Side-chain substitutions in a minibinder against a mycobacterial hemerythrin-like protein

The target was a hemerythrin-like domain-containing protein from Mycobacteriaceae.

Target sequence: MTSMTVSAELTREHREIDHAILAFSEKLDGGSMQGELLTDTLEALRRHIYLEEVILFPPLREAGIVMPIFVMMREHGELWHTMAALEKLLADGNDFQRLRDTCTQLLDQLHQHNSKEEPVIYPNADTGLPPQTSAELTRFIETGHTPQGWMCQQANA

Starting minibinder, 67 residues: QELSPEEQLRLWIIQTARLFRLIRAVKRGETSPEEAQRRFVRRVRAEGGDEDDAAEAFRFMARHKLR

All structures and binding effects were predicted by assessing computer-generated interfaces, and none was measured.

The first round applied Met61→Ala to the starting design, which served as the template, the best design so far. Met61, in the binder's third helix, had rested against target Val66. The substitution was predicted to be equivalent to the template and was not kept. Alanine made no stable contact, but binder Phe60 now reached Val66, while Ala57 met target Met67 and Pro5 met target Ser115. These contacts may have compensated for the methionine.

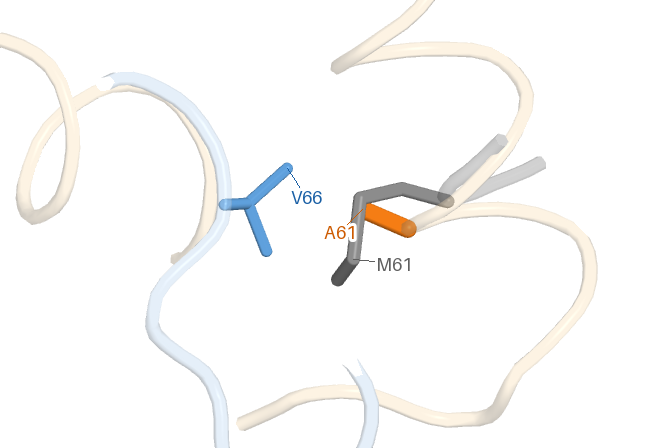
Met61→Ala beside target Val66, with the old side chain in gray, the new one in orange and target residues in blue. The close-ups each come from a single predicted structure, whose polar contacts are dashed; the text follows the consensus of the predictions, so the two can differ.

The next round modeled Phe60→Trp in the same helix, where the phenylalanine lay against target Arg61 and Phe70. It appeared to enhance predicted binding and became the template. Tryptophan preserved those contacts and extended to target Glu62 and Val66. Its larger ring probably covered more of the surface formed by the nonpolar residues and the aliphatic stems of the charged ones.

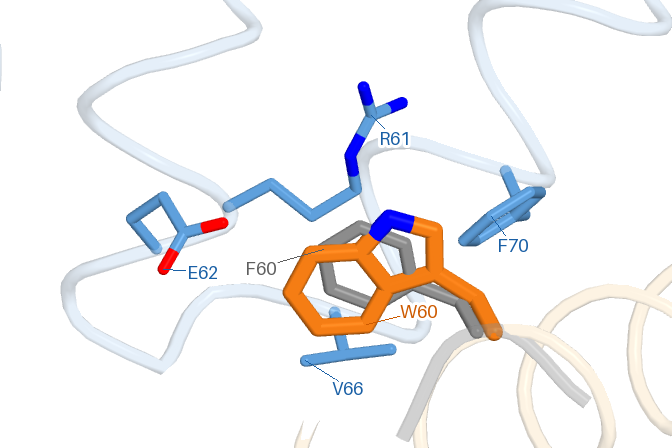
Phe60→Trp among target Arg61, Glu62, Val66 and Phe70.

His64→Lys altered a third-helix residue that only grazed target Glu62. The substitution was predicted to improve binding and was carried forward. Lysine formed a salt bridge with Glu62, as a long, positively charged side chain readily can. This pairing may have contributed, although the appearance of a contact does not establish it as the cause of a gain.

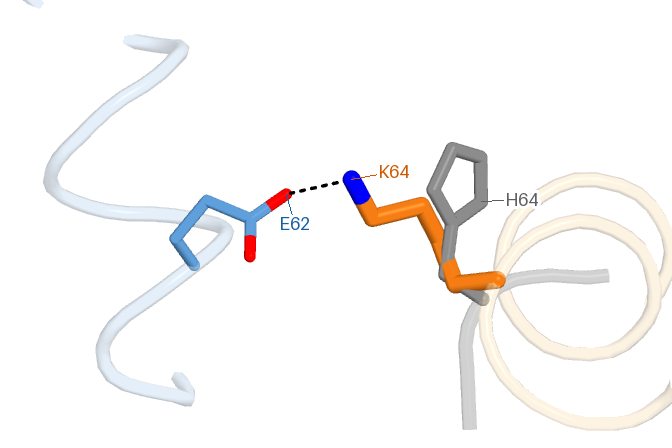
His64→Lys beside target Glu62.

Leu9→Gly removed a side chain in the binder's first helix that had leaned on target Val120. With this substitution the modeled complex seemed more tightly bound, and the variant became the template. Glycine retained only a marginal contact with Val120. The contacts did not explain the gain, particularly as glycine usually destabilizes a helix.

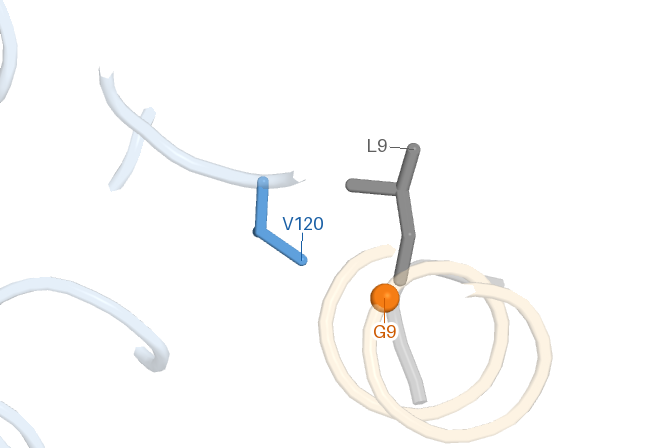
Leu9→Gly near target Val120.

Ala57→Arg was introduced in the third helix, where the alanine sat against target Phe70. Relative to the template the prediction was far worse, and the variant was discarded. It could not be placed reliably on the target, so no new contacts could be assigned. A long, charged side chain was probably difficult to accommodate where a methyl group had sufficed.

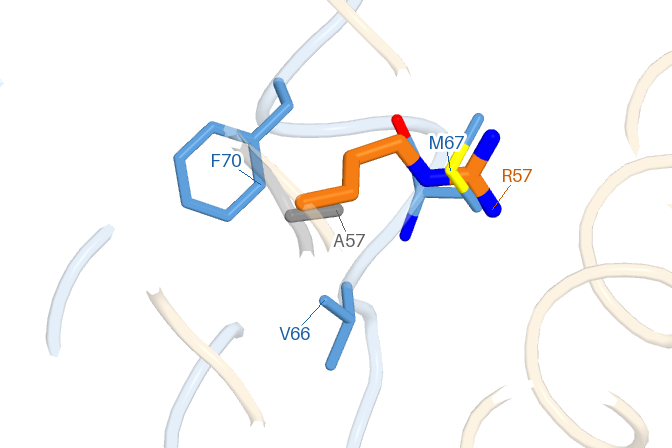
Ala57→Arg laid onto the earlier design's pose, with target Val66, Met67 and Phe70.

Glu2→Lys reversed the charge of a loop residue near the binder's N-terminus that had brushed target Gln112. It appeared to leave predicted binding unaffected, and the template stood. Lysine formed a hydrogen bond to Gln112, binder Glu56 formed one to target Gln154, and binder Trp12 reached target Met72. Peripheral hydrogen bonds largely replace bonds to water, which may explain the lack of benefit.

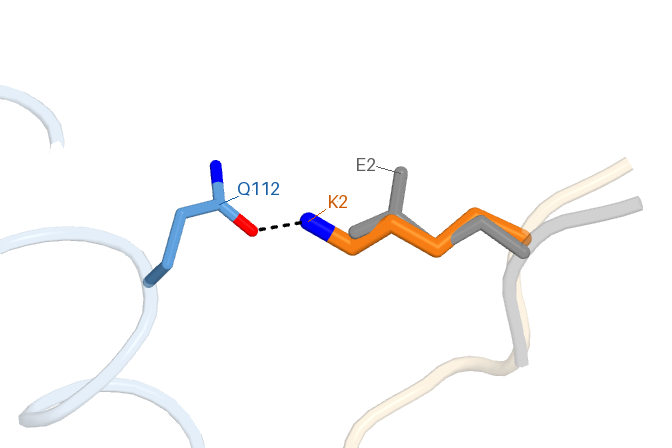
Glu2→Lys beside target Gln112.

Glu56→Trp replaced a third-helix residue that lay along target Phe70. The substitution had no apparent effect on computed binding and was not adopted. Tryptophan contacted both Phe70 and target Gln154, and binder Trp12 again met target Met72. Since such different side chains performed alike, this position probably demanded little beyond some contact with the Phe70 ring.

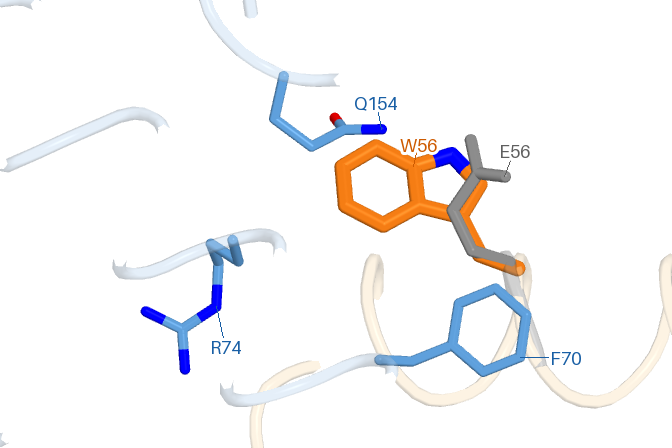
Glu56→Trp with target Phe70, Arg74 and Gln154.

Lys64→Met removed the binder's charged partner for target Glu62 while preserving a long, flexible side chain. The predicted complex seemed just as tightly bound, so lysine remained in the template. Methionine only skimmed Glu62 and could not form a salt bridge. The bridge therefore seemed dispensable, and charge pairing alone was unlikely to account for the earlier gain at this position.

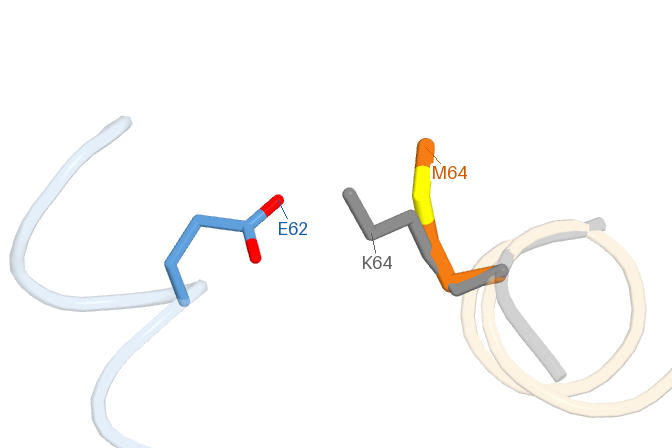
Lys64→Met beside target Glu62.

Pro5→Met changed a residue early in the first helix that touched target Ser115. The variant was predicted to be worse than the template and was set aside. Methionine contacted target Lys116 instead, and binder Trp60, far along the chain, lost its contact with target Glu62. Replacing the rigid proline may have shifted how the binder sat on the target.

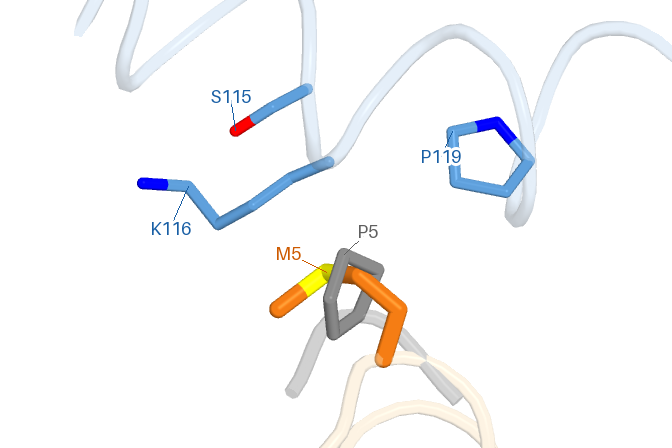
Pro5→Met near target Ser115, Lys116 and Pro119.

The following round examined Asp53→Glu in the third helix. The aspartate had lain against target Val71 and Arg74 and formed a salt bridge with the latter. The substitution appeared to impair modeled binding and was dropped. Glutamate kept these interactions, but binder Asp50 lost its own bridge to Arg74, and binder Trp60 lost contact with target Glu62. The extra methylene probably disturbed a close fit, suggesting that length mattered here as well as charge.

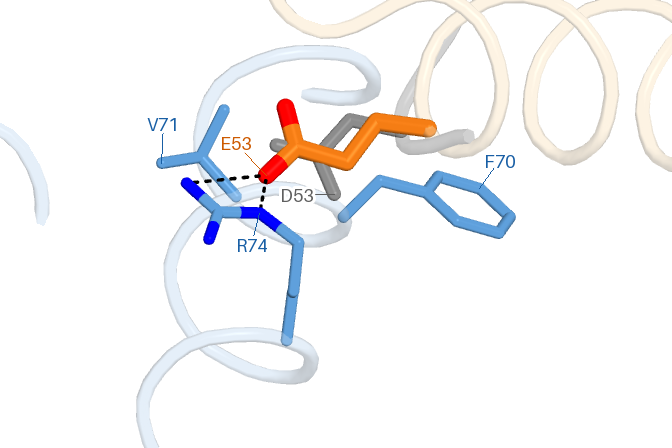
Asp53→Glu with target Phe70, Val71 and Arg74.

Trp60→Asp replaced the binder ring that spanned target Arg61, Glu62, Val66 and Phe70. It was predicted to weaken binding, and tryptophan was retained. Aspartate formed a salt bridge with Arg61 and still touched Phe70, but no longer reached Glu62 or Val66. Binder Lys64 came close to the like-charged Arg61, and binder Gln15 lost target Met67. The new ion pair was apparently a poor exchange for broad aromatic coverage.

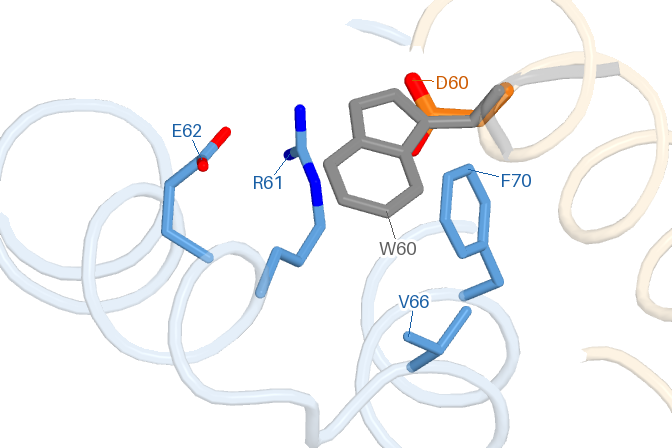
Trp60→Asp among target Arg61, Glu62, Val66 and Phe70.

Asp53→Trp put a large, neutral ring in place of the binder aspartate that contacted target Val71 and paired with target Arg74. The modeled complex seemed far more loosely bound, and the template was unchanged. Tryptophan touched Arg74 but lost the salt bridge and Val71. Binder Trp12 exchanged target Met67 for Met72, while binder Gln15 lost Met67 and Asp50 no longer rested against Arg74. Lost charge and added bulk probably both contributed.

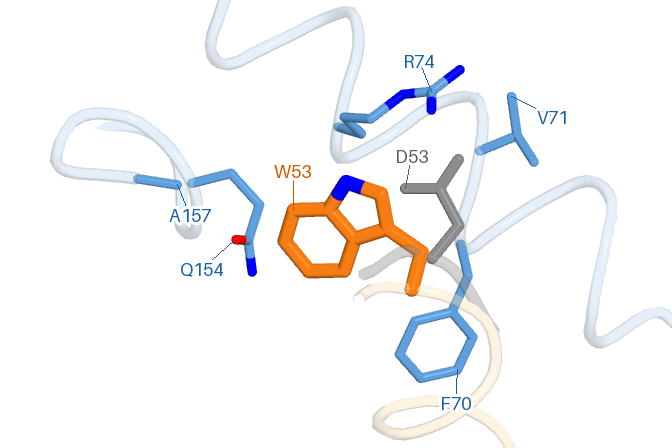
Asp53→Trp with target Phe70, Val71, Arg74 and Gln154.

Gln15→Leu altered a first-helix residue that lay against target Met67. The prediction was far worse than for the template, so glutamine stayed. Leucine made no lasting target contact. Binder Trp12 also lost Met67 and Thr16 lost target Val66, although binder Val44 and Leu19, respectively, picked up those residues. The branched leucine may have lacked the reach or shape to lie along Met67, despite being more hydrophobic.

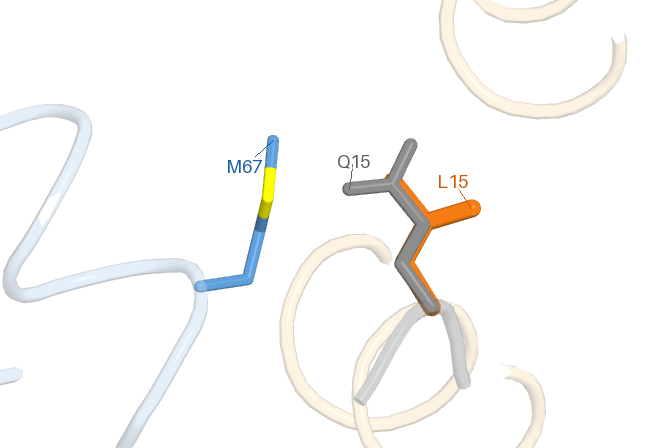
Gln15→Leu beside target Met67.

Asp50→Val was modeled in the binder loop preceding the third helix, where the aspartate touched target Arg74 and formed a salt bridge with it. It appeared to enhance predicted binding and became the template. Valine stayed against Arg74 without the bridge, and binder Val44 gained contact with target Met67. With binder Asp53 already paired to the arginine, a second carboxylate may have been less useful than a nonpolar group that was easier to bury.

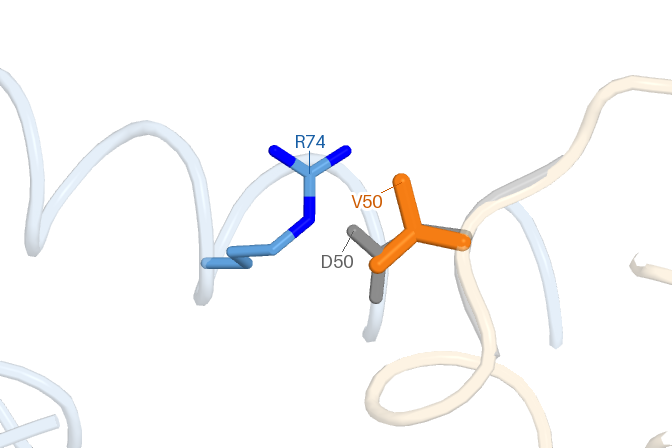
Asp50→Val beside target Arg74.

Phe20→Arg replaced a first-helix residue that had no persistent target contact in the template. The substitution was predicted to have no effect on binding and was not carried forward. Arginine formed a hydrogen bond to the backbone of Gly64, in a target loop. The bond probably repaid little more than the cost of desolvating and ordering a flexible side chain.

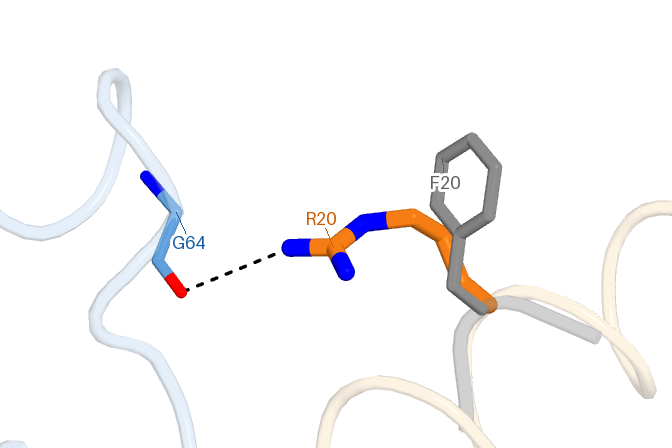
Phe20→Arg near target Gly64.

Lys64→His restored the binder's original residue in place of the lysine paired with target Glu62. The computed complex seemed just as tightly bound, and the template kept lysine. Histidine again made only a glancing contact with Glu62. The earlier advantage of lysine thus did not reappear in a template now carrying Gly9 and Val50, and it may have been small or dependent on the surrounding sequence.

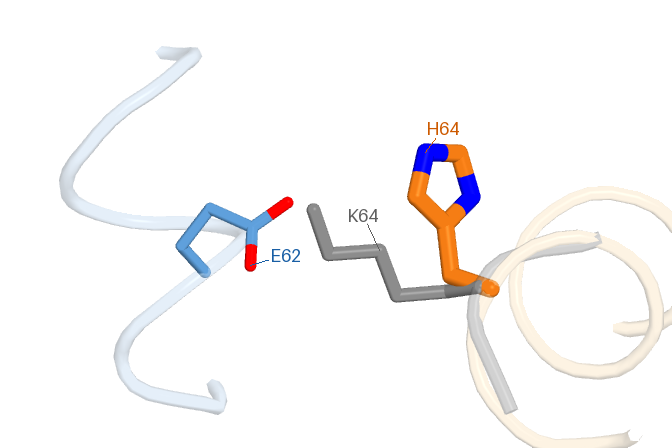
Lys64→His beside target Glu62.

Asp53→Asn removed the charge, but preserved the size, of the binder residue that touched target Val71 and bridged to target Arg74. The variant was predicted to be far worse than the template and was discarded. Asparagine still touched Arg74 but lost both the bridge and Val71, while binder Phe20 gained contact with target Gly64. Together with the glutamate and tryptophan variants, this suggested that the site required a negative charge on a short side chain.

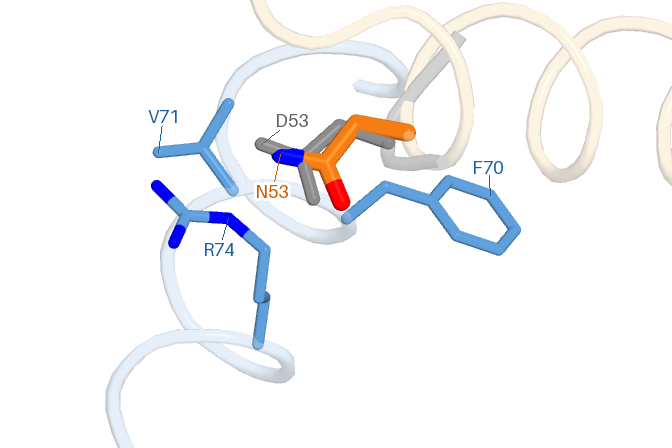
Asp53→Asn with target Phe70, Val71 and Arg74.

The best design overall carried Leu9→Gly + Asp50→Val + Phe60→Trp + His64→Lys. It was predicted to bind far better than the starting design, and its interface was modeled with confidence.

Final sequence: QELSPEEQGRLWIIQTARLFRLIRAVKRGETSPEEAQRRFVRRVRAEGGVEDDAAEAFRWMARKKLR

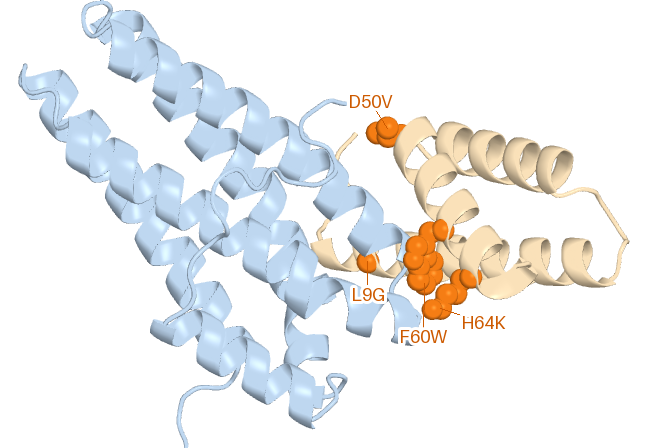
The final complex, with the target in pale blue, the binder in pale orange and the side chains that differ from the start as orange spheres.

Overall, the predictions favored a binder that covered the target's largely nonpolar surface from Val66 to Val71 and paired precisely with Arg74. Binder Trp12, which was never substituted, lay against target Met67, Pro68, Val71, Lys116 and Val120. Binder Gln15, Phe40 and Val44 gathered around Met67, while Thr16 formed a hydrogen bond to its backbone and touched Val66. The clearest preferences in the binder were for a short acid at position 53, facing Arg74, a small residue at 57, against Phe70, and a large aromatic ring at 60, spanning Arg61, Glu62, Val66 and Phe70. Valine at 50 and glycine at 9 were also favored, the latter for no evident reason.

Binder positions 2, 20, 56, 61 and 64 tolerated the alternatives tried, and added polar contacts at the periphery brought no consistent predicted gain. The predictions argued against lengthening or neutralizing the binder's Asp53, placing arginine at 57, trading the ring at 60 for a small acid, and replacing Gln15 with leucine or Pro5 with methionine.